An antibody Fv against a wasp peptidoglycan-recognition protein

The target was a peptidoglycan-recognition protein from the chalcid wasps (Chalcidoidea). Its site consisted mainly of loops, with contributions from helices and strands. All structures were computed, and each effect was judged by comparing predicted interfaces rather than by measurement.

Target sequence: MNYLSWKRKICKQAQFKEDEKISFIRRSEWGATKQRDDVNPLKIKPPTHVIIHHSATDTCTTRAVCQAKIRAFQKYHMNDKKWKDIGYNFIIGEDGNIYEGRGWGKNGAHTIDYNNRSIGICIIGTYQNRIPNIVAIKAIKNLISYGVTTGNISNNYILIGHRQADSTSCPGEKLYQFIQTLPHWMNDLNKI

Starting antibody: VH: QVQLQQSGAELVRAGSSVKMSCKASGYNIIVIIFNWVKQRPGQGLEWIGYIDARRGVTSYNEKFKGKTTLTVDRSSSTAYMQLRSLTSEDAAVYFCARYLSDDPHGSFYFMDSWGQGTTLTVSS VL: DIQMTQTTSSLSASLGDRVTISCRASQDISKNLNWYQQKPDGTVKLLIYYASRLQSGVPSRFSGSGSGTDYSLTISNLEHEDIATYFCQQGSLSSPTFGGGTKLEIK

Co-folded model of the target and the binder:
């Protein structure tokens, strides 16, 4: 097999992943409250980091339960933390759905020193002693791939867990061990 | 997981000062909040204070203000606690421990990793 | 400061037993309650955080429960390595406080 033939096989594999549909549950669909104030656009575009979180709550495996939890997260972040909006760019449930938080191109409120250069992805549940189910794992991978393909995430992005950038156990030990097996995970951080 | 290695036992004269250390490995020190905890012989645990290694910000239990100073040296990945004007009441084991939070619950914290302790004896 | 009370200062039990250690807060702490184990050699480790969350690497025979002001640590199928003193702690950032400890001995 020559180089060009091999390269075409790799492009077909990338095409196959891109042909998998990404469906977002939009803010209006899960019942988001209006942002308190305009959320600042990202300072670093495209963002250079993808940061994985868990919610440290019970999980959800149906859309109705996941939506209710996301509304509760937003309420907590806005009322108790006094943030402009839910802190995450995207949220994933163990129902396999990808929920729009702040979305692309916006500053998050999820990781100190990284909010203006990263996409924060929260997996609903507590992943200290287990990893997310297979549909949630696929959603993580599909969301990141979609972001890279569409230019919403840097081609050379760095994947980290929240604990690498802050004093937290997030995203839980088992999920943290799992993301270390994914492409672009890095142990050593060059701090801003 | 972070490892916290504390300095060895100290025998120090009453009225003087002592400085003990807590070296972190396995993590970038900038993400560590160091706590210090006192345990007198046969007694429970008493929180002294913390230092946030990212910012150098400290917080102290009122009982230990004026008694203690917490510092960090980022280049050596080491936190320090100095105790001054030692008395027999200061003879204890002193622990360092890392604070963590799991953010969705707001302001709760836990000490997930502990040093082995430093025993302080105060002579008259 | 929030006072943490462990009324049982020492407890004896047999291998294989189920043991429950109680902790009471002077006010509602909303599950902001941690459990630590101190071995006879003085080493301390986290067992349970946020009332019921098991720390990684802690055996599943340990469990925590409670809410409001009343919390407990349960050890099922007691083993020799469980000889230790157990402390509860409310986990506020700026003013954490510990219970007095419960020393567990195996008969």
């Amino acid at each position: 097999m020559n180089y060009l033939s091999w390269k075409r096989k790799i492009c077909k594999q990338a095409q196959f992943k891109e042909d998998e549909k990404i469906s977002f549950i939009r803010r209006s669909e899960w019942g988001a409250t209006k942002q308190r104030d305009d959320v600042n656009p990202l300072k670093i575009k495209p963002p250079t980091h993808v940061i994985i979180h868990h919610s440290a709550t019970d999980t959800c495996t149906t859309r109705a339960v996941c939506q209710a939890k996301i509304r509760a997260f937003q309420k907590y972040h806005m009322n108790d933390k006094k943030w402009k909006d839910i802190g995450y760019n995207f949220i994933i449930g163990e129902d396999g759905n990808i929920y729009e938080g702040r979305g692309w191109g916006k500053n998050g409120a999820h990781t100190i020193d990284y909010n203006n250069r990263s996409i924060g992805i929260c997996i609903i549940g507590t992943y200290q002693n287990r990893i997310p189910n297979i549909v949630a794992i696929k959603a993580i991978k599909n969301l990141i791939s979609y972001g890279v393909t569409t230019g919403n995430i840097s081609n050379n992005y760095i994947l980290i867990g929240h604990r690498q950038a802050d004093s937290t156990s997030c995203p839980g030990e088992k999920l943290y061990q799992f993301i270390q097996t994914l492409p672009h995970w890095m142990n050593d951080l060059n701090k801003i | 997981q972070v490892q916290l290695q504390q300095s060895g036992a100290e025998l120090v004269r009453a009225g003087s000062s002592v400085k003990m250390s807590c070296k972190a490995s396995g993590y970038n020190i900038i993400v560590i909040i160091f706590n210090w905890v006192k345990q007198r012989p046969g007694q429970g645990l008493e929180w002294i204070g913390y230092i946030d290694a990212r910012r150098g910000v400290t917080s102290y239990n009122e009982k230990f203000k004026g008694k203690t100073t917490l510092t960090v040296d980022r280049s050596s990945s080491t936190a320090y606690m100095q105790l001054r004007s030692l008395t027999s009441e200061d003879a204890a084991v002193y622990f360092c421990a890392r604070y963590l939070s799991d953010d969705p619950h707001g302001s709760f914290y836990f000490m997930d990793s502990w040093g082995q302790g430093t025993t302080l004896t105060v002579s008259s | 400061d929030i006072q943490m009370t462990q009324t049982t200062s020492s407890l004896s039990a047999s291998l294989g037993d189920r043991v429950t250690i109680s902790c009471r807060a002077s006010q509602d702490i909303s599950k902001n309650l941690n459990w630590y184990q101190q071995k006879p050699d003085g080493t301390v480790k986290l067992l349970i955080y946020y009332a019921s969350r098991l720390q990684s690497g802690v055996p599943s025979r340990f469990s925590g429960s409670g809410s409001g002001t009343d919390y407990s640590l349960t050890i099922s199928n007691l083993e020799h390595e469980d000889i230790a003193t157990y402390f509860c702690q409310q986990g506020s950032l700026s003013s954490p406080t510990f219970g007095g400890g419960t020393k567990l001995e195996i008969k």

Antibody residues carry the prefix VH or VL, and all others belong to the target. Numbering is sequential along each chain and follows no antibody convention. Each trial began from the best design so far, called the parent.

In trial 1, the VL Ser56Arg variant had lower predicted affinity than the parent. This CDR-L2 serine had rested against Glu173. Arginine formed a salt bridge with that glutamate, but also approached the positively charged Lys174, and the antibody shifted on the target. Repulsion or the shift may have outweighed the new ion pair.

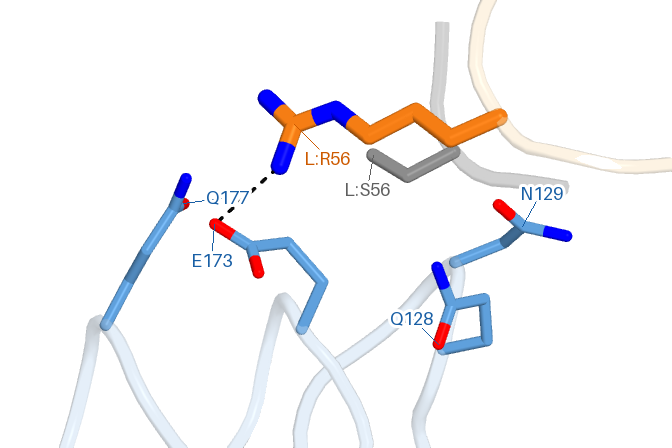
VL Ser56Arg beside Gln128, Asn129, Glu173 and Gln177, with the old side chain gray, the new one orange and target residues blue. These views use one predicted model apiece and draw its polar contacts as dashes; the text counts only contacts that most of the models share.

In trial 2, VH Asp103Ser was essentially neutral for modelled binding and was not kept. A glancing contact between CDR-H3 and Thr168 gave way to an equally light one with Ala56, suggesting that the carboxylate had contributed little.

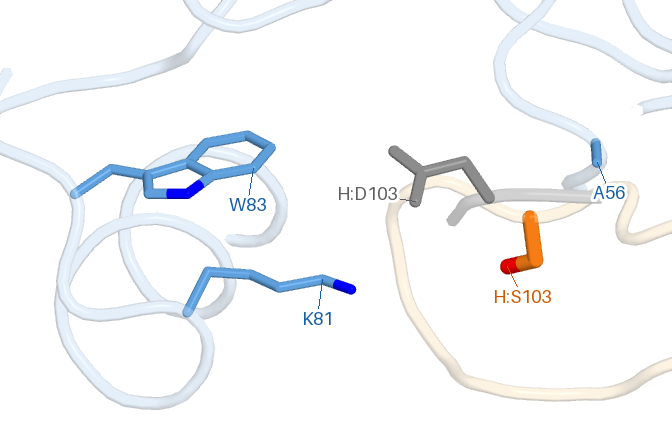
VH Asp103Ser with Ala56, Lys81 and Trp83.

The mutation in trial 3, VH Ile33Ser, was predicted to underperform the parent by a wide margin. The CDR-H1 isoleucine had packed against Ser167, which serine scarcely reached. A main-chain hydrogen bond between VH Ser101 and Ser167 also disappeared, although VH Tyr99 gained one to the same residue. The isoleucine's bulk probably helped seat this target loop against CDR-H3.

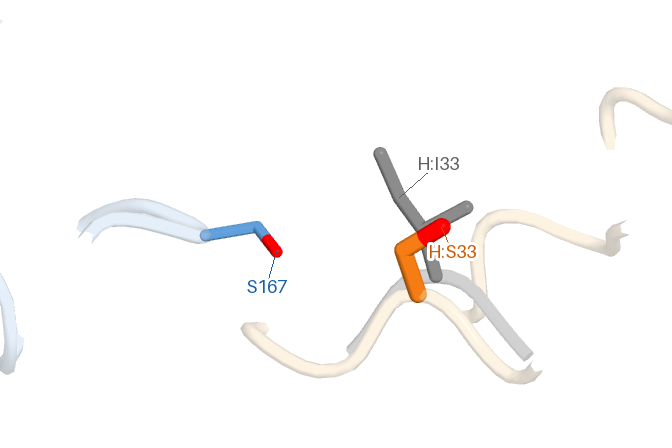
VH Ile33Ser with Ser167.

Trial 4 examined VL Tyr49Ile, and the prediction was no real change in binding. This framework tyrosine had only brushed Gln128, and isoleucine made no lasting contact, so little seemed to have been given up. The parent was retained.

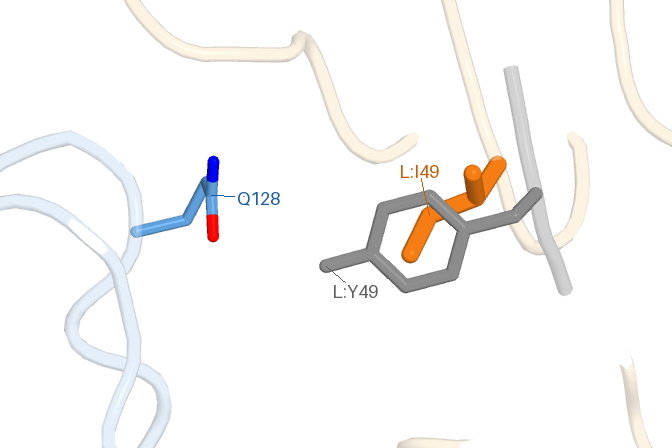
VL Tyr49Ile with Gln128.

In trial 5, the VH Asp102Val variant had higher predicted affinity and became the parent. The CDR-H3 aspartate had hydrogen-bonded to His54 and lain against His54 and Ala56. Valine surrendered those contacts, but its backbone bonded to Ser169, while the adjacent VH Ser101 gained hydrogen bonds to Ser167, Thr168 and Ser169. Beta-branched residues favor an extended backbone, which may have improved the pairing with this target loop.

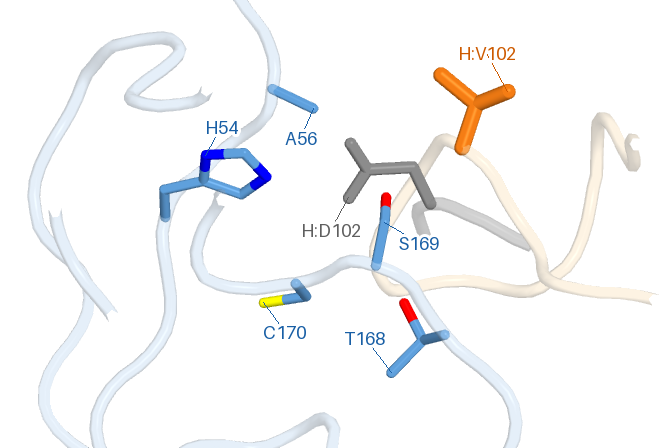
VH Asp102Val with His54, Ala56, Thr168, Ser169 and Cys170.

In trial 6, VH Asp103Val was a loss for modelled binding. Valine pressed against Ala56, which aspartate had only grazed, but the hydrogen bonds from VH Ser101 to the Ser167 backbone and from VH Val102 to Ser169 were lost. The added packing apparently came at the expense of the neighboring residues.

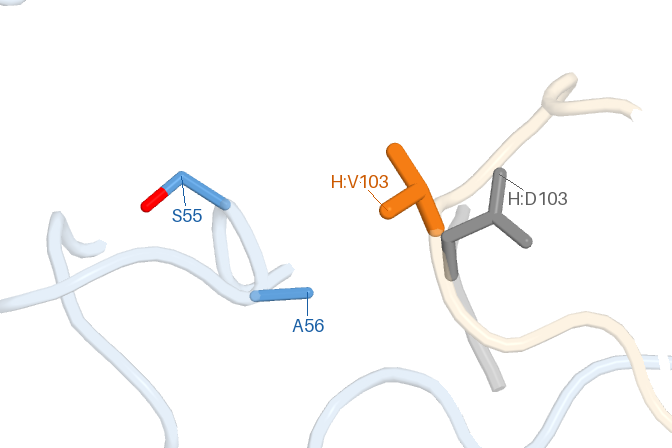
VH Asp103Val with Ser55 and Ala56.

The mutation in trial 7, VH Tyr27Gln, roughly matched the parent in the prediction and was set aside. The CDR-H1 tyrosine had made only faint contact with Arg163, whereas glutamine hydrogen-bonded to its backbone. Such a bond may do little more than replace one to water.

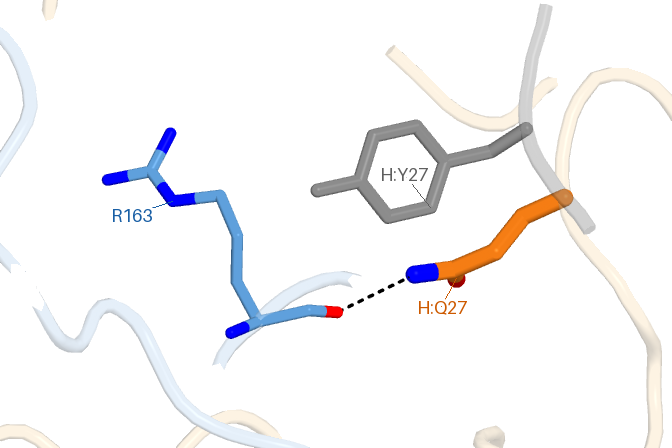
VH Tyr27Gln with Arg163.

Trial 8 examined VH Tyr27Glu, which was predicted to leave binding about the same and was not adopted. Despite its complementary charge, glutamate formed no salt bridge with Arg163, nor any other persistent contact. The position appeared tolerant of quite different side chains.

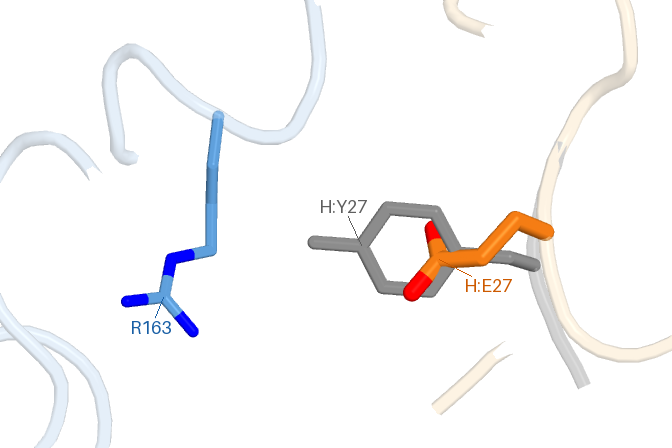
VH Tyr27Glu with Arg163.

In trial 9, the VH Val31Asn/Tyr99Lys/Pro104Trp variant had lower predicted affinity than the parent. In CDR-H1, asparagine preserved valine's packing against Ala165 and Asp166 and bonded to the Gln164 backbone, but lost the main-chain bond to Ser167. In CDR-H3, lysine bonded through its backbone to Ser167, which tyrosine had merely skimmed. Tryptophan kept proline's contact with Ser55 and exchanged Cys170 for Thr57, Phe73 and Tyr76. A broader footprint was thus insufficient, though the loss could not be assigned to any single mutation.

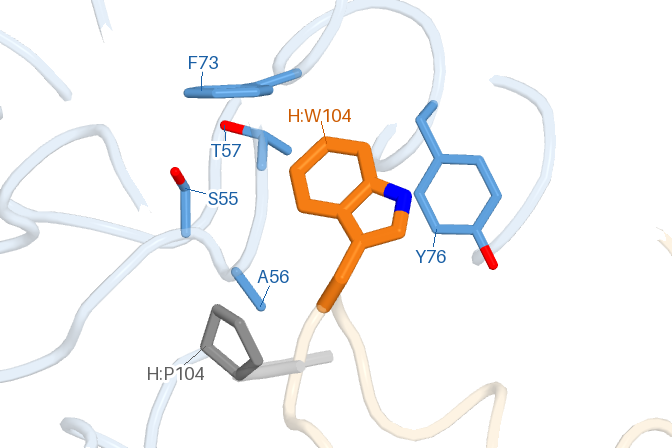
VH Pro104Trp with Ser55, Thr57, Phe73 and Tyr76, the old binder superimposed on the new pose.

In trial 10, VH Phe110Leu was a setback for modelled binding. The CDR-H3 phenylalanine had lain against Ser169, whereas leucine found no stable partner, and the VH Val102 bond to Ser169 also vanished. In this parent, the ring probably supported that end of the target loop.

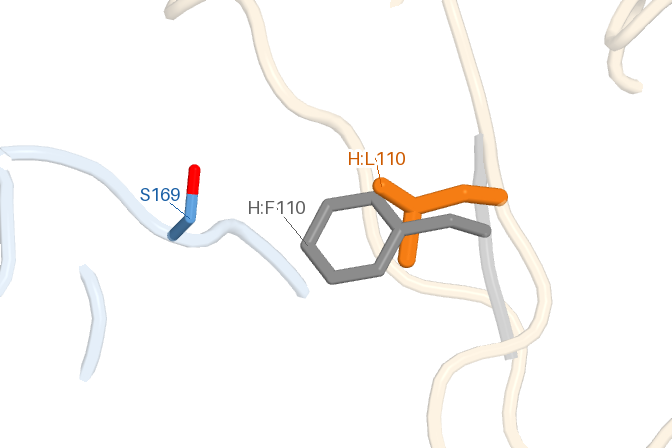
VH Phe110Leu with Ser169.

The set in trial 11, VH Tyr27Gln/Asp103Lys/Tyr109Ile, was predicted to fall far below the parent. Glutamine stayed in marginal contact with Arg163, lysine packed against Ala56, and isoleucine lost the CDR-H3 tyrosine's light touch on Ser167. The antibody shifted, and VH Val31 lost its backbone bond to Ser167. Because the glutamine had been neutral alone, suspicion fell on the CDR-H3 mutations, which were not tested separately.

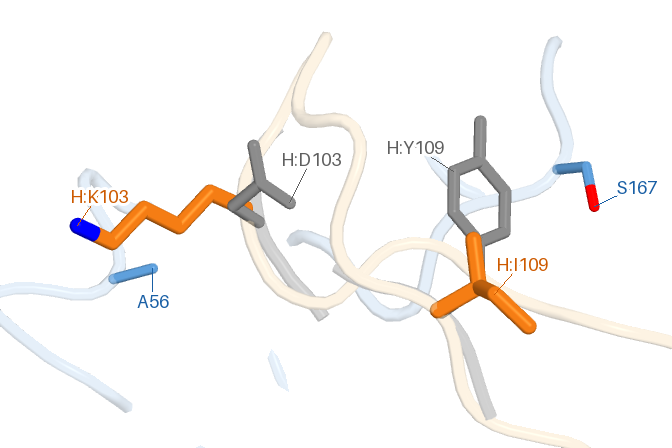
VH Asp103Lys/Tyr109Ile with Ala56 and Ser167.

Trial 12 examined VH Ile29Val, with no appreciable predicted effect on binding, and the parent stood. Neither side chain engaged the target consistently from this CDR-H1 position. A hydrogen bond from VH Asn28 to the Leu189 backbone disappeared, as it had in trial 8, suggesting that it was dispensable.

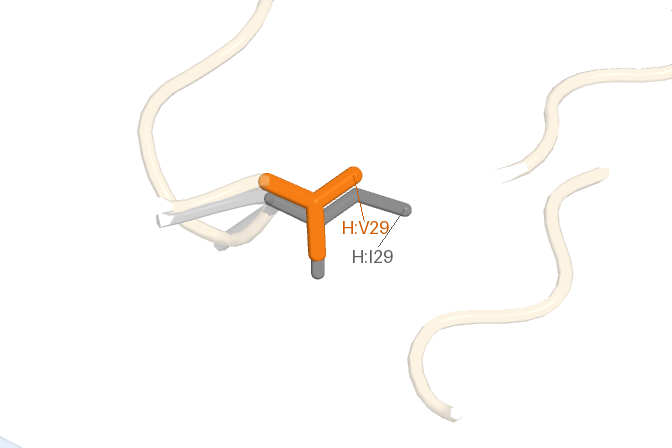
VH Ile29Val, with no target residue near enough to be drawn.

In trial 13, the variant combining VH Ser101Thr/His105Phe with VL Arg53Gly had lower predicted affinity than the parent. Threonine retained main-chain pairing with Ser167 and packing against Thr168, but lost serine's other hydrogen bonds, including those to Ser169. Further along CDR-H3, phenylalanine gave up histidine's hydrogen bond to His77 and contact with Tyr76, settling against His77, Trp83, Tyr88 and His110 with a backbone bond to Lys81. Glycine removed weak CDR-L2 contacts with Ala56 and Thr126. The thinner hydrogen-bond network was a plausible cause, but no mutation was isolated.

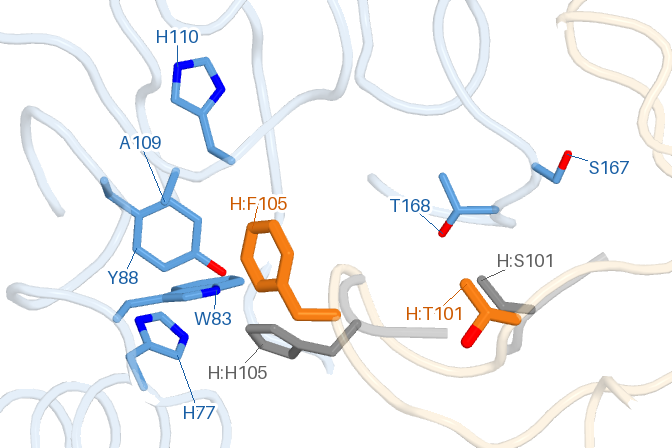
VH Ser101Thr/His105Phe with His77, Trp83, Tyr88, His110, Ser167 and Thr168.

In trial 14, VH Ser101Tyr/Asp103Ser/Pro104Gln was a gain for modelled binding, and all three mutations were carried forward. Tyrosine preserved the main-chain pairing with Ser167 and Ser169 while adding packing and hydrogen bonds to His162 and Asp166. Where proline had touched Ser55 and Cys170, glutamine lay against Tyr88, His110 and His162. It hydrogen-bonded to Tyr88, to the His110 backbone and, through its own backbone, to His77. VH Ser103 made only slight contacts. Longer side chains with polar ends plausibly suited this histidine-rich region, although the credit belonged to the set.

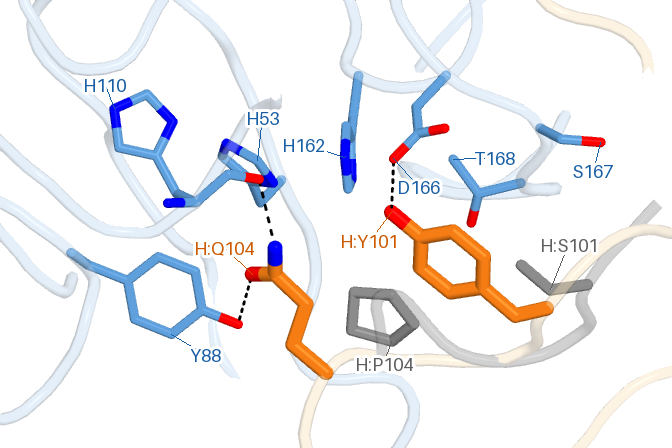
VH Ser101Tyr/Pro104Gln with Tyr88, His110, His162, Asp166, Ser167 and Thr168.

The mutation in trial 15, VH Gly106Phe, was predicted to outperform the parent and was kept. The CDR-H3 glycine had offered a backbone hydrogen bond to Tyr76, whereas phenylalanine lay across Ala56 and Thr57. VH Val31 now paired with the Ser167 main chain, and VH Val102 gained a backbone bond to His54 and packing against Ala56. Covering these small side chains with a ring, together with the accompanying adjustments, apparently outweighed the packing lost by VH Phe110 and VL Arg53.

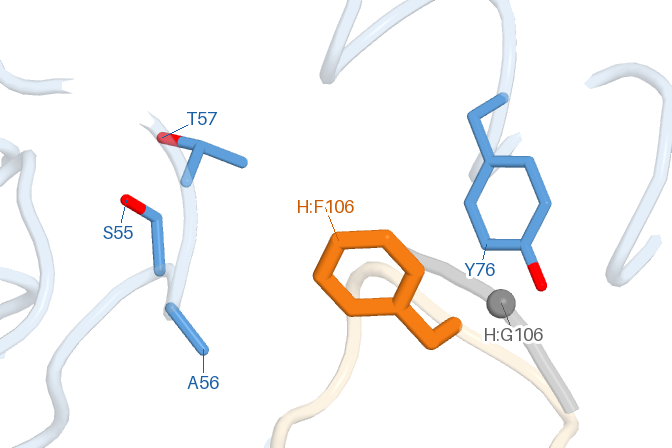
VH Gly106Phe with Ser55, Ala56, Thr57 and Tyr76.

The best design overall carried VH Ser101Tyr/Asp102Val/Asp103Ser/Pro104Gln/Gly106Phe, all in CDR-H3, with VL unchanged. It was predicted to bind far better than the starting antibody, and its interface was modelled with confidence.

Final antibody: VH: QVQLQQSGAELVRAGSSVKMSCKASGYNIIVIIFNWVKQRPGQGLEWIGYIDARRGVTSYNEKFKGKTTLTVDRSSSTAYMQLRSLTSEDAAVYFCARYLYVSQHFSFYFMDSWGQGTTLTVSS VL: DIQMTQTTSSLSASLGDRVTISCRASQDISKNLNWYQQKPDGTVKLLIYYASRLQSGVPSRFSGSGSGTDYSLTISNLEHEDIATYFCQQGSLSSPTFGGGTKLEIK

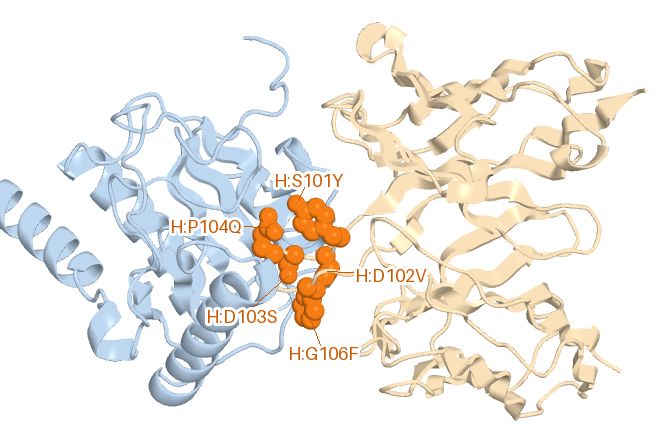
The whole final complex, with the target pale blue, the antibody pale orange and the side chains that differ from the start as orange spheres.

Taken together, the predictions favored a binder that held the target segment from Ala165 to Ser169, through main-chain hydrogen bonds and nonpolar packing from VH Val31, VH Ile33 and VH Leu100. They preferred valine to aspartate at VH 102 and an aromatic ring to glycine at VH 106. As a group, they also favored a hydrogen-bonding aromatic at VH 101, a small polar residue at VH 103 and a long amide at VH 104. In the final model, VH His105 bonded to Tyr88 and VH Arg54 formed a salt bridge with Asp113, though neither was tested alone.

The predictions disfavored serine at VH 33, valine at VH 103, arginine at VL 56 near Lys174 and, while its ring lay against Ser169, replacing VH Phe110 with leucine. The mutations tried at VH 27, VH 29 and VL 49 made little difference on their own. Added contacts generally went unrewarded when the hydrogen bonding around Ser167 and Ser169 was weakened overall.